# Designing a minibinder against D,D-heptose 1,7-bisphosphate phosphatase

The target is D,D-heptose 1,7-bisphosphate phosphatase from Actinomycetes.

Target sequence: MSEPVTIPPARPDALWDIVFLDRDGTLNERVVGGYVDDPERVVLLPGAAGAVARLNAAGLPVVVVTNQRGLATGRLSEEQYAAVTARIADLLAARGAWIDATFVCRHDHGQCDCRKPADGLFRQALAAAPWADPARCVMVGDMPGDVAPARGLGITAYQLGTDVPDLAATVERILR

Starting binder sequence: QLSDAEYAEVVEKAVTRYVEKGEYEAAVALYLEVKKDEAKFPELLDKMIDALDGYLGFDEIVLQ

Predicted complex (target, then binder):
């Protein structure tokens, strides 16, 4: 049995209600055509931990939304996913950073409404945070499929490598 | 002449290069070519699907 996902509210005077992040290609290096399946091989992107720490210090809930199709196909086990997730948390914690909640799509194509670019992961997060206004939320991801669903819900979105160069630069912009 | 295994290796590397360069339309074209023999290359097709994760419009192509 899993516990319900909860998102702590932003501080009362915070600039934003929620900052959504993709995981692979945004926090840590992506494995093209595969999965981050070995915790010993996890590499955070330059400046990512520091960027998350700045969001935390600003009192903004940081919420990961990630597709993990390998869980449906058997190419990624739940144990591997859990170990990688724990390793990312450890690497962030070493820099004083943390993720407040994670929403994950465990499905193959055609099996759900949550696999990005569908908007179901964002809708799940917003349902868990009824205090949050999508117009006061931000999404950062590295692919068009990450940002398009957020924009469709009225969430401000930045695509890395297109709108902004990296996560650190994005955080500088949104915290101004 | 490439064996099926050697062909799959070459194609996987090509798709990876296309995705890394942002040449997604080339990667999709290669996916569609491999998909003509779907039963022969199920693992390669899975890797190509994962490589193209996040490219808009690709989900519809996968479901066809």
């Amino acid at each position: 049995m899993s516990e319900p996902v909860t998102i702590p509210p932003a501080r009362p005077d915070a600039l934003w209600d929620i900052v959504f992040l993709d995981r692979d290609g945004t926090l840590n290096e992506r494995v093209v055509g595969g999965y981050v399946d070995d915790p010993e091989r996890v590499v955070l992107l330059p400046g990512a931990a520091g960027a998350v720490a700045r969001l935390n210090a600003a009192g903004l809930p940081v919420v990961v939304v990630t597709n993990q199709r390998g869980l449906a196909t058997g190419r990624l086990s739940e144990e591997q996913y859990a170990a990688v997730t724990a390793r990312i948390a450890d690497l962030l914690a070493a820099r004083g950073a943390w993720i407040d909640a994670t929403f994950v799509c465990r499905h193959d194509h055609g099996q759900c409404d949550c696999r990005k670019p569908a908007d179901g992961l964002f809708r799940q997060a917003l349902a868990a945070a009824p205090w949050a206004d999508p117009a006061r939320c931000v999404m950062v991801g590295d692919m068009p499929g990450d940002v398009a669903p957020a924009r469709g819900l009225g969430i401000t979105a930045y695509q890395l490598g297109t709108d902004v160069p990296d996560l650190a630069a994005t955080v500088e912009r949104i915290l101004r | 002449q490439l064996s099926d295994a050697e062909y799959a290796e070459v194609v996987e590397k090509a798709v990876t290069r296309y995705v890394e360069k942002g040449e997604y339309e080339a990667a999709v074209a290669l996916y569609l070519e491999v998909k003509k023999d779907e039963a022969k290359f199920p693992e390669l097709l899975d890797k190509m699907i994962d490589a193209l994760d996040g490219y808009l419009g690709f989900d519809e192509i996968v479901l066809q």

Nothing here was measured: all structures and effects on binding are computed predictions.

## Helix 3, the following loop and their flanks

Step 1 puts lysine in place of the binder's Tyr24 and tyrosine in place of Lys47, and is predicted to impair binding severely. In the parent sequence, Tyr24 on helix 2 rests against the target's Met143, while Lys47 on helix 3 only grazes target Gly33 and Arg75. The variant cannot be placed reliably on the target. Losing an aromatic partner for methionine is a plausible cost, but either swap could be responsible.

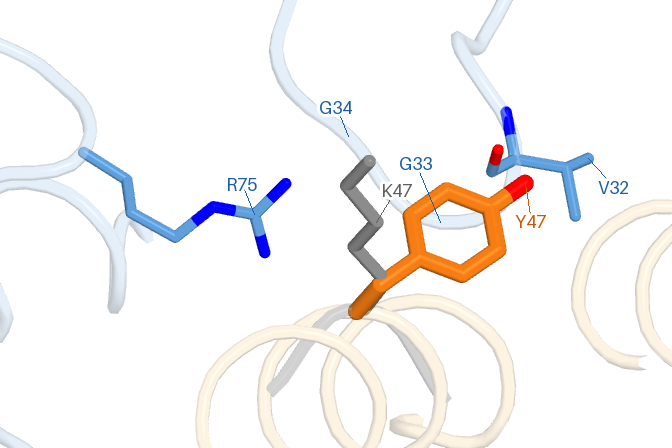
Tyrosine in place of Lys47, overlaid on the parent's pose, with the old side chain gray, the new one orange and target Val32, Gly33, Gly34 and Arg75 blue. Throughout, dashed lines are the polar contacts of just the one model drawn; a bond that most other predictions lack is treated as absent in the text.

Step 2, with glutamine in place of Ile49 and isoleucine in place of Gly54, is expected to reduce affinity sharply. Ile49 on helix 3 lies against target Arg69, and Gly54, in the following loop, forms a backbone-to-backbone hydrogen bond with target Gly145. No dependable pose emerges. A branched side chain may be hard to fit where the backbones approach so closely.

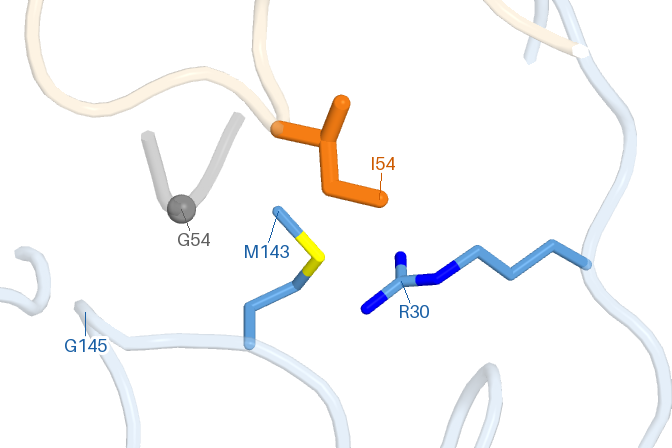
Isoleucine in place of Gly54, with target Arg30, Met143 and Gly145.

In step 3, glutamate in place of Gly54 and isoleucine in place of Leu56 are predicted to be deleterious. The parent's Leu56, on helix 4, sits on a largely nonpolar target patch of Pro117, Pro144, Gly145 and Ala148. The new contacts are uncertain. Isoleucine keeps the hydrophobic character, so the trouble may be its different branching or the loss of glycine.

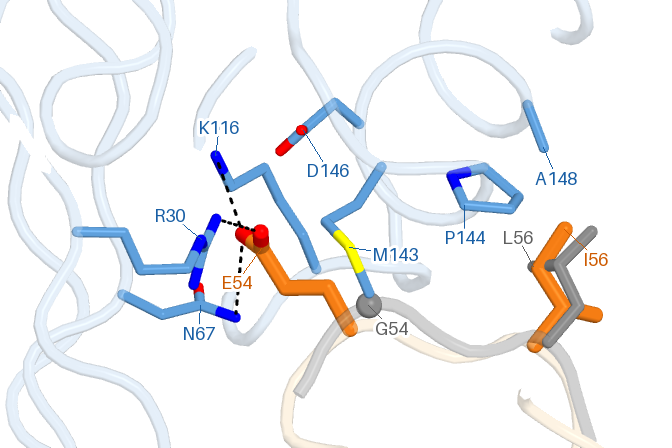
Glutamate in place of Gly54 and isoleucine in place of Leu56, with target residues including Lys116, Pro144, Asp146 and Ala148.

Step 4 introduces histidine in place of Lys47 and aspartate in place of Gly54, and is predicted to impair binding. The variant has no trustworthy pose. Because Lys47 makes so little contact in the parent, suspicion falls mainly on the loop, which may need the backbone freedom of glycine.

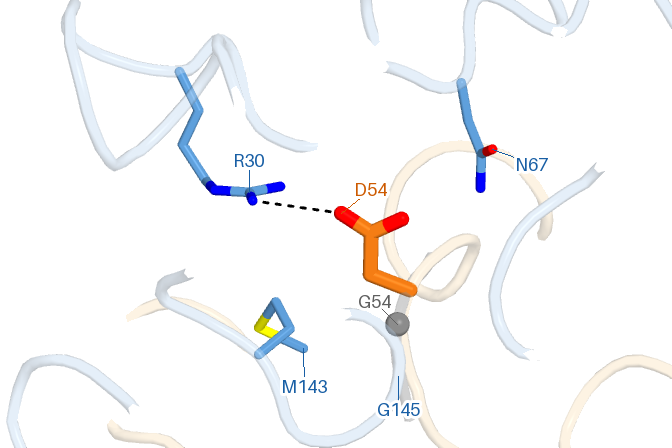
Aspartate in place of Gly54, with target Arg30, Asn67, Met143 and Gly145.

Arginine in place of Thr16 and alanine in place of Leu63, in step 5, are predicted to be neutral. On helix 1, Arg16 leans on target Val32 as threonine does. On helix 4, Ala63 gives up leucine's contacts with target His109 and Gly110, suggesting that these are dispensable. The starting design remains the parent sequence.

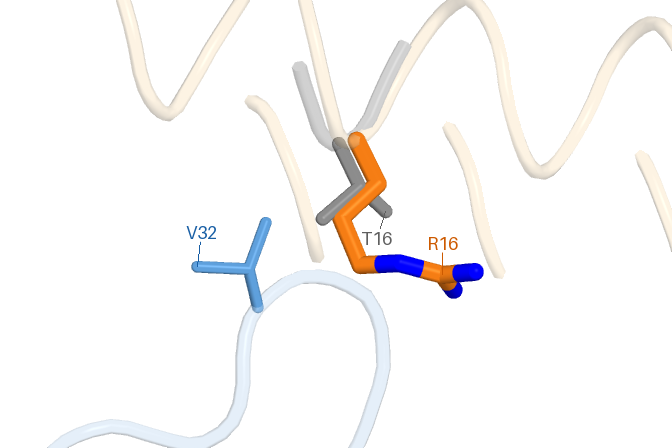
Arginine in place of Thr16, with target Val32.

Step 6 combines arginine in place of Lys47 with glutamate in place of Leu56, and is expected to reduce affinity. The binding mode becomes uncertain. The first swap conserves charge at a marginal contact, so the likelier problem is offering a carboxylate to the target prolines that leucine covers.

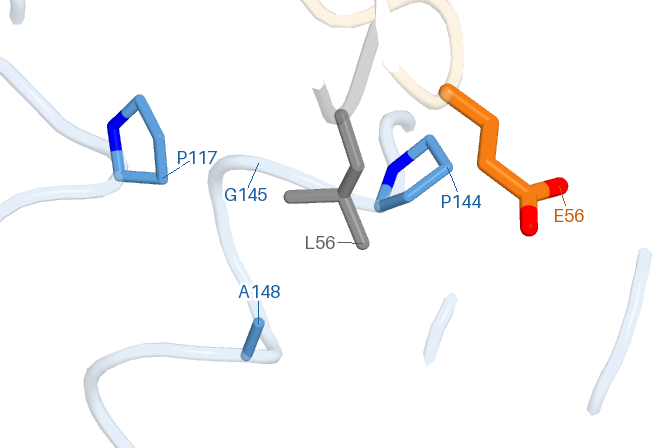
Glutamate in place of Leu56, with target Pro117, Pro144, Gly145 and Ala148.

Step 7, with arginine in place of Glu20 and asparagine in place of Asp50, is predicted to improve binding. Position 20, on helix 1, only brushes target Val32 before and after. Asn50, on helix 3, preserves aspartate's backbone hydrogen bond to target Arg30, its fit against Gly33 and Tyr35, and its hydrogen bond to that tyrosine. The salt bridge with target Arg69 becomes a hydrogen bond.

Elsewhere, binder Asp46 gains a hydrogen bond to target Tyr35, and binder Asp53 loses one to target Asn67. A neutral amide may ease repulsion among the binder's acids while keeping polar contacts, though Arg20 could also contribute. Both swaps enter the parent sequence.

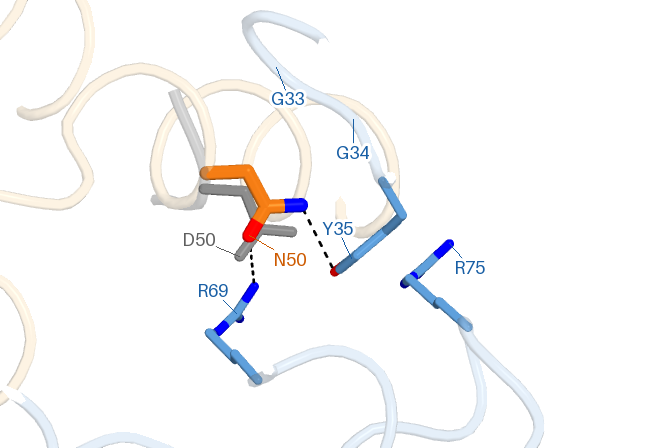
Asparagine in place of Asp50, with target Gly33, Gly34, Tyr35, Arg69 and Arg75.

## Helix 4 and the target's Pro117 and His109

In step 8, arginine in place of Leu56 and tyrosine in place of Leu63 are predicted to be highly damaging. No reliable complex is available to inspect. Since position 63 accepts alanine in step 5, a charge on the nonpolar patch beneath Leu56 is the stronger suspect, although tyrosine cannot be cleared.

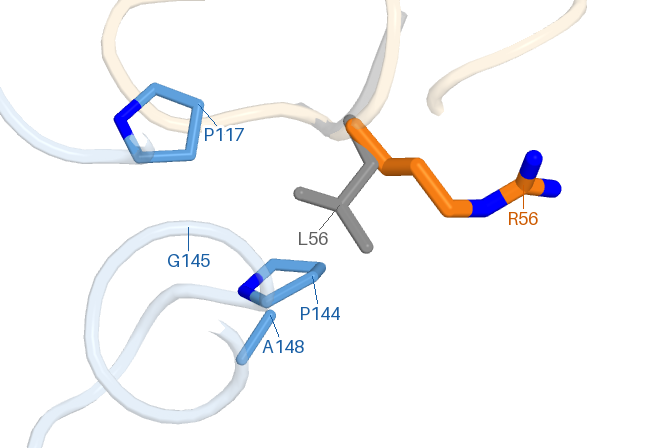
Arginine in place of Leu56, with target Pro117, Pro144, Gly145 and Ala148.

Step 9 puts glutamate in place of both Leu56 and Asp59, and is expected to reduce affinity. Glu56 retains only a glancing contact with target Pro144. Glu59 keeps aspartate's contact and hydrogen bond with target His109 and its salt bridge with Arg115, and also reaches Pro117. Binder Ile49 gains contact with His109 too. With position 59 so well preserved, lost hydrophobic packing at 56 is the most plausible explanation.

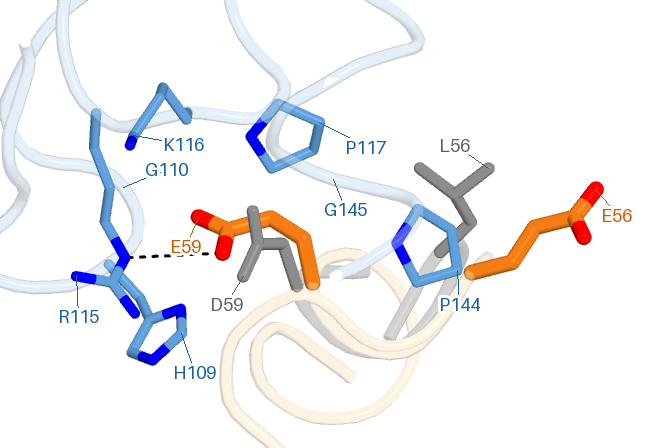
Glutamate in place of both Asp59 and Leu56, with target residues including His109, Arg115, Pro117 and Pro144.

Serine in place of Leu52 and alanine in place of Val62, in step 10, are predicted to be strongly deleterious. In the parent, Leu52 on helix 3 hardly reaches target Arg30, and Val62 on helix 4 rests on target His109. The variant's placement is unresolved. Both swaps remove hydrophobic bulk, which might weaken the binder's own fold as well as the histidine contact.

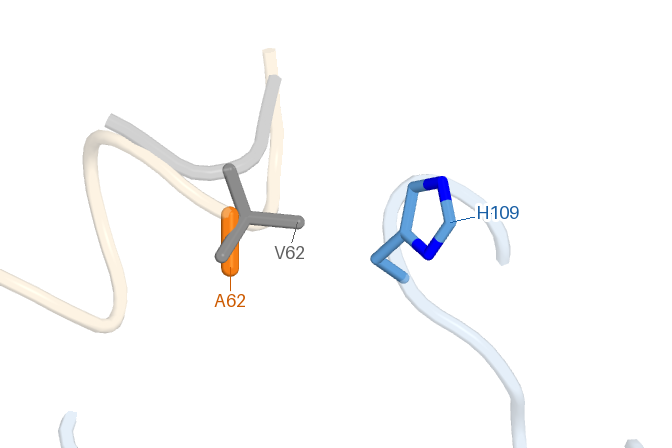
Alanine in place of Val62, with target His109.

## Around the loop and the target's Arg30 and Asn67

Step 11 brings tyrosine in place of Val19 and methionine in place of Gly54, and is predicted to impair binding greatly. Tyr19, on helix 1, keeps valine's contact with target Val32 and adds Met143. Met54 retains the backbone bond to target Gly145 and presses against that residue, Lys116, Met143 and Asp146.

However, binder Asn50 and Ala51 lose their backbone hydrogen bonds to target Arg30, and Leu56 loses touch with target Gly145. The added bulk may lever helix 3 out of position, at a cost that the new contacts do not repay.

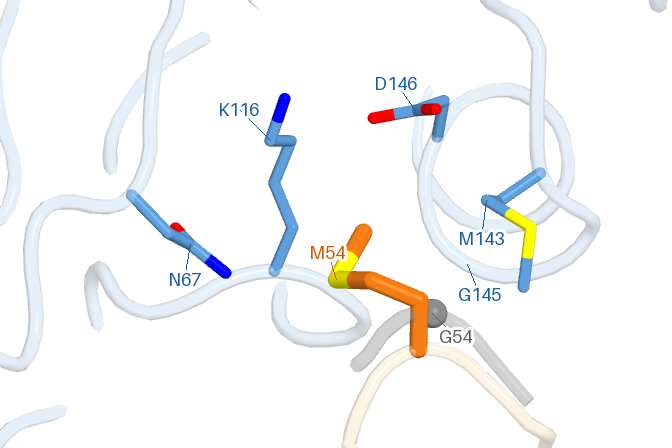
Methionine in place of Gly54, with target Asn67, Lys116, Met143, Gly145 and Asp146.

In step 12, tyrosine in place of Asp53 and alanine in place of Leu63 are expected to reduce affinity substantially. The parent's Asp53, in the loop, forms a salt bridge with target Arg115, which an uncharged aromatic ring cannot reproduce. The new pose is too uncertain to read, but the earlier tolerance of Ala63 points toward position 53.

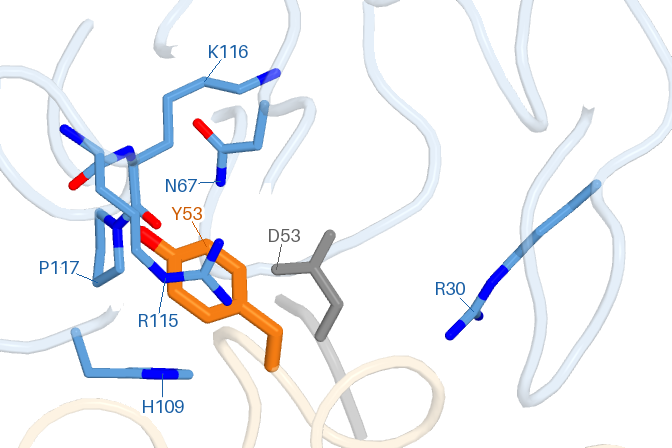
Tyrosine in place of Asp53, overlaid on the parent's pose, with target residues including Arg30, Asn67 and Arg115.

Step 13, with glycine in place of both Ala51 and Leu63, is predicted to be very damaging. Ala51 bonds to target Arg30 through its backbone, which glycine could do in principle, and Leu63's contacts appear dispensable. The old contacts therefore explain little, and no new ones can be trusted. Glycine's flexibility may destabilize helices 3 and 4.

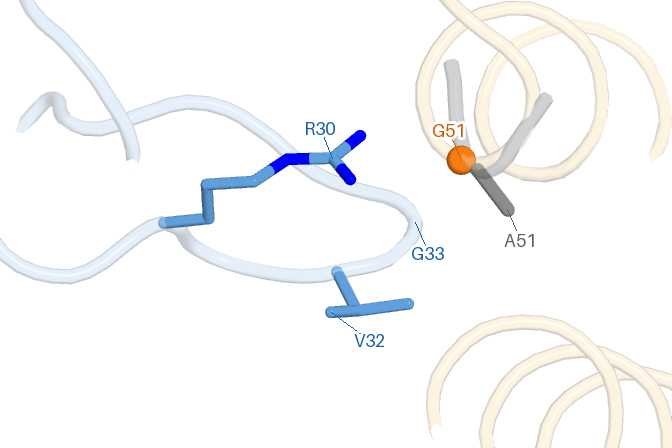
Glycine in place of Ala51, with target Arg30, Val32 and Gly33.

Step 14 puts glutamate in place of both Asp53 and Asp59, and is predicted to be beneficial. Glu53 restores the hydrogen bond to target Asn67 and lies against Arg115 without the former salt bridge. Glu59 keeps its position's salt bridge to target Arg115 and hydrogen bond to His109, while its packing shifts from His109 to Pro117. Binder Leu56 slips off target Ala148, and Leu63 loosens from target Gly110.

An extra methylene may let these acids reach their partners more comfortably, though their contributions cannot be separated. Both swaps are carried forward.

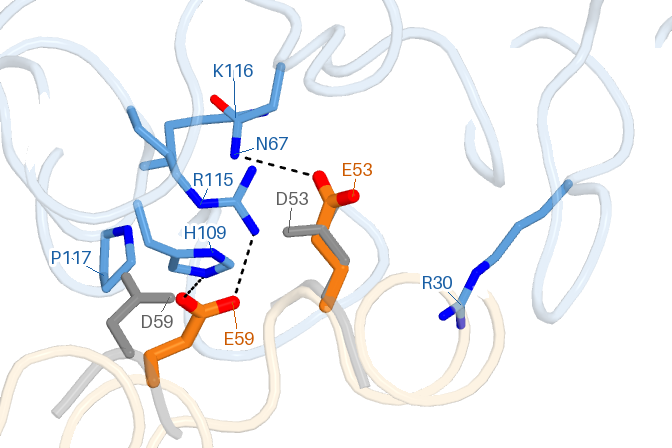
Glutamate in place of both Asp59 and Asp53, with target residues including Asn67, His109, Arg115 and Pro117.

Glutamine in place of Ile49 and tryptophan in place of Gly54, in step 15, are predicted to impair binding severely. As in step 2, no convincing pose results. The large indole probably crowds the approach to target Gly145, but both steps also replace the isoleucine beside target Arg69, so that loss may matter too.

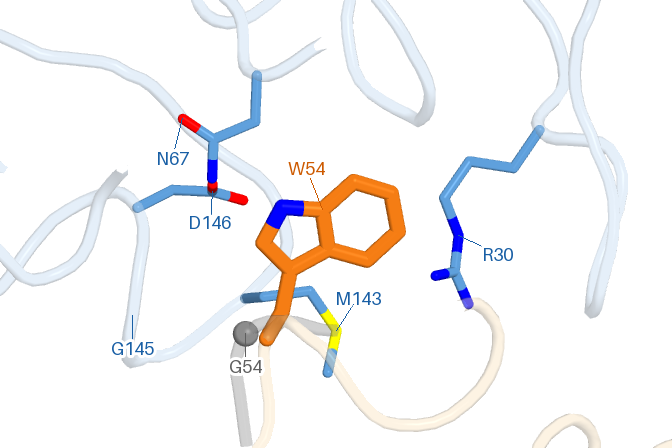
Tryptophan in place of Gly54, with target Arg30, Asn67, Met143, Gly145 and Asp146.

## The target's Val32 to Tyr35 loop and His109

Step 16, with aspartate in place of Glu43 and alanine in place of Asn50, is predicted to be tolerated, with no clear gain. On helix 3, Asp43 turns a faint contact with target Arg75 into a salt bridge. Ala50 keeps the backbone bond to target Arg30 and nestles against Gly33 and Gly34, but loses the hydrogen bonds to Tyr35 and Arg69. Binder Lys47 also loses its packing against target Gly33. Gains and losses may cancel, and neither swap is kept.

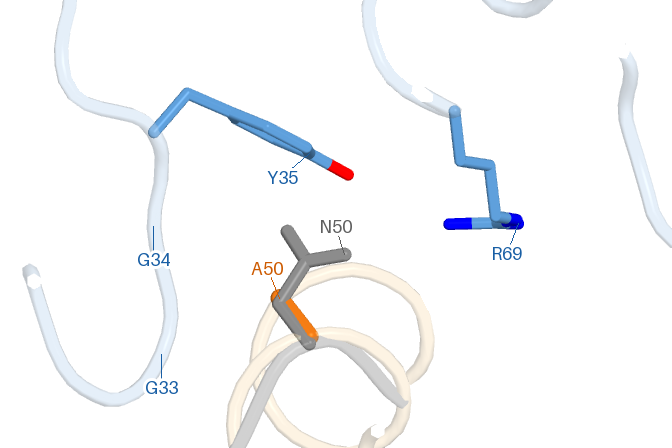
Alanine in place of Asn50, with target Gly33, Gly34, Tyr35 and Arg69.

In step 17, valine in place of Thr16 and tryptophan in place of Leu63 are predicted to be neutral. Val16 sits against target Val32, which threonine only skims in this parent. Trp63 lies on target His109, whereas leucine just grazes Gly110. Extra contact at these positions seems to buy little, and the parent sequence is unchanged.

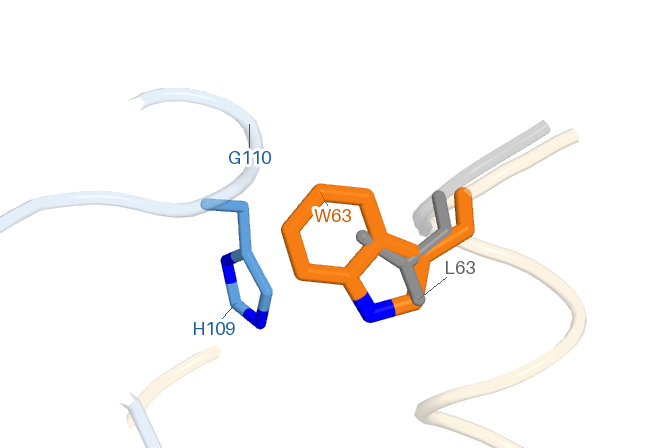
Tryptophan in place of Leu63, with target His109 and Gly110.

Step 18 combines isoleucine in place of Val62 with asparagine in place of Leu63, and is expected to enhance affinity. Ile62 rests on target His109 as valine does, while Asn63 only brushes His109 and Gly110. Binder Glu53 loses its packing against target Arg115, and Glu59 its hydrogen bond to target His109. These contacts do not explain the gain. Isoleucine may cover the histidine better, or a polar residue may suit the chain's end. Both swaps are kept.

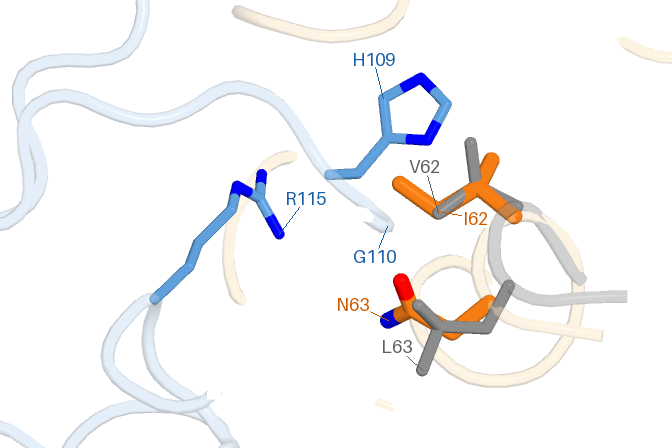
Isoleucine in place of Val62 and asparagine in place of Leu63, with target His109, Gly110 and Arg115.

## The interface as a whole

The best design comes from step 18 and carries Arg20, Asn50, Glu53, Glu59, Ile62 and Asn63. Its interface is modelled with confidence, and it is predicted to bind far better than the starting design.

Final binder sequence: QLSDAEYAEVVEKAVTRYVRKGEYEAAVALYLEVKKDEAKFPELLDKMINALEGYLGFEEIINQ

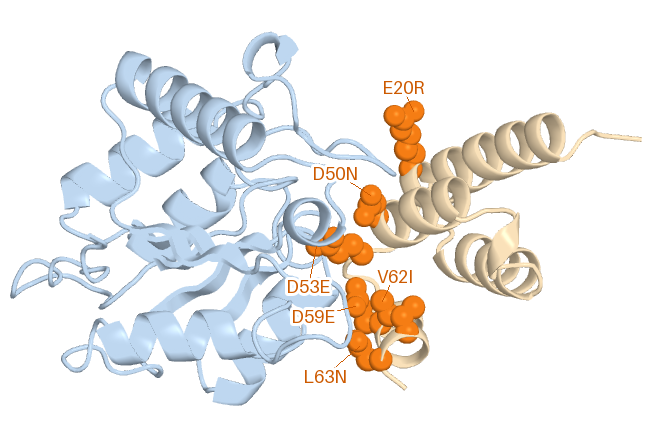
The whole final complex, with the target pale blue, the binder pale orange and side chains that differ from the start as orange spheres.

The predictions favor glycine at binder position 54, bonded to the backbone of target Gly145, and leucine at 56, against target Pro117 and Pro144. Every variant replacing either fares worse, although each also carries a second swap.

On helix 3, they favor keeping the backbone bonds from positions 50 and 51 to target Arg30. Position 50 needs no charge: asparagine suits target Tyr35 and Arg69, and alanine is tolerated alongside Asp43. Ile49 supplies nonpolar contact with target Arg69 and His109, while Asp46, which is never varied, forms salt bridges with target Arg69 and Arg75.

Further along, the preferred combination is glutamate at 53 and 59, facing target Asn67 and Arg115 respectively, and a branched hydrophobic residue at 62 against target His109. Binder Val19 and Tyr24 cover target Val32 and Met143, while positions 16 and 63 accept varied side chains.

The predictions argue against any added side chain at 54, charge at 56, an aromatic ring at 53 and glycine in the contacting helices. They also disfavor stripping hydrophobic bulk from 52 and 62 together, and adding contacts at the expense of the backbone bonds to target Arg30.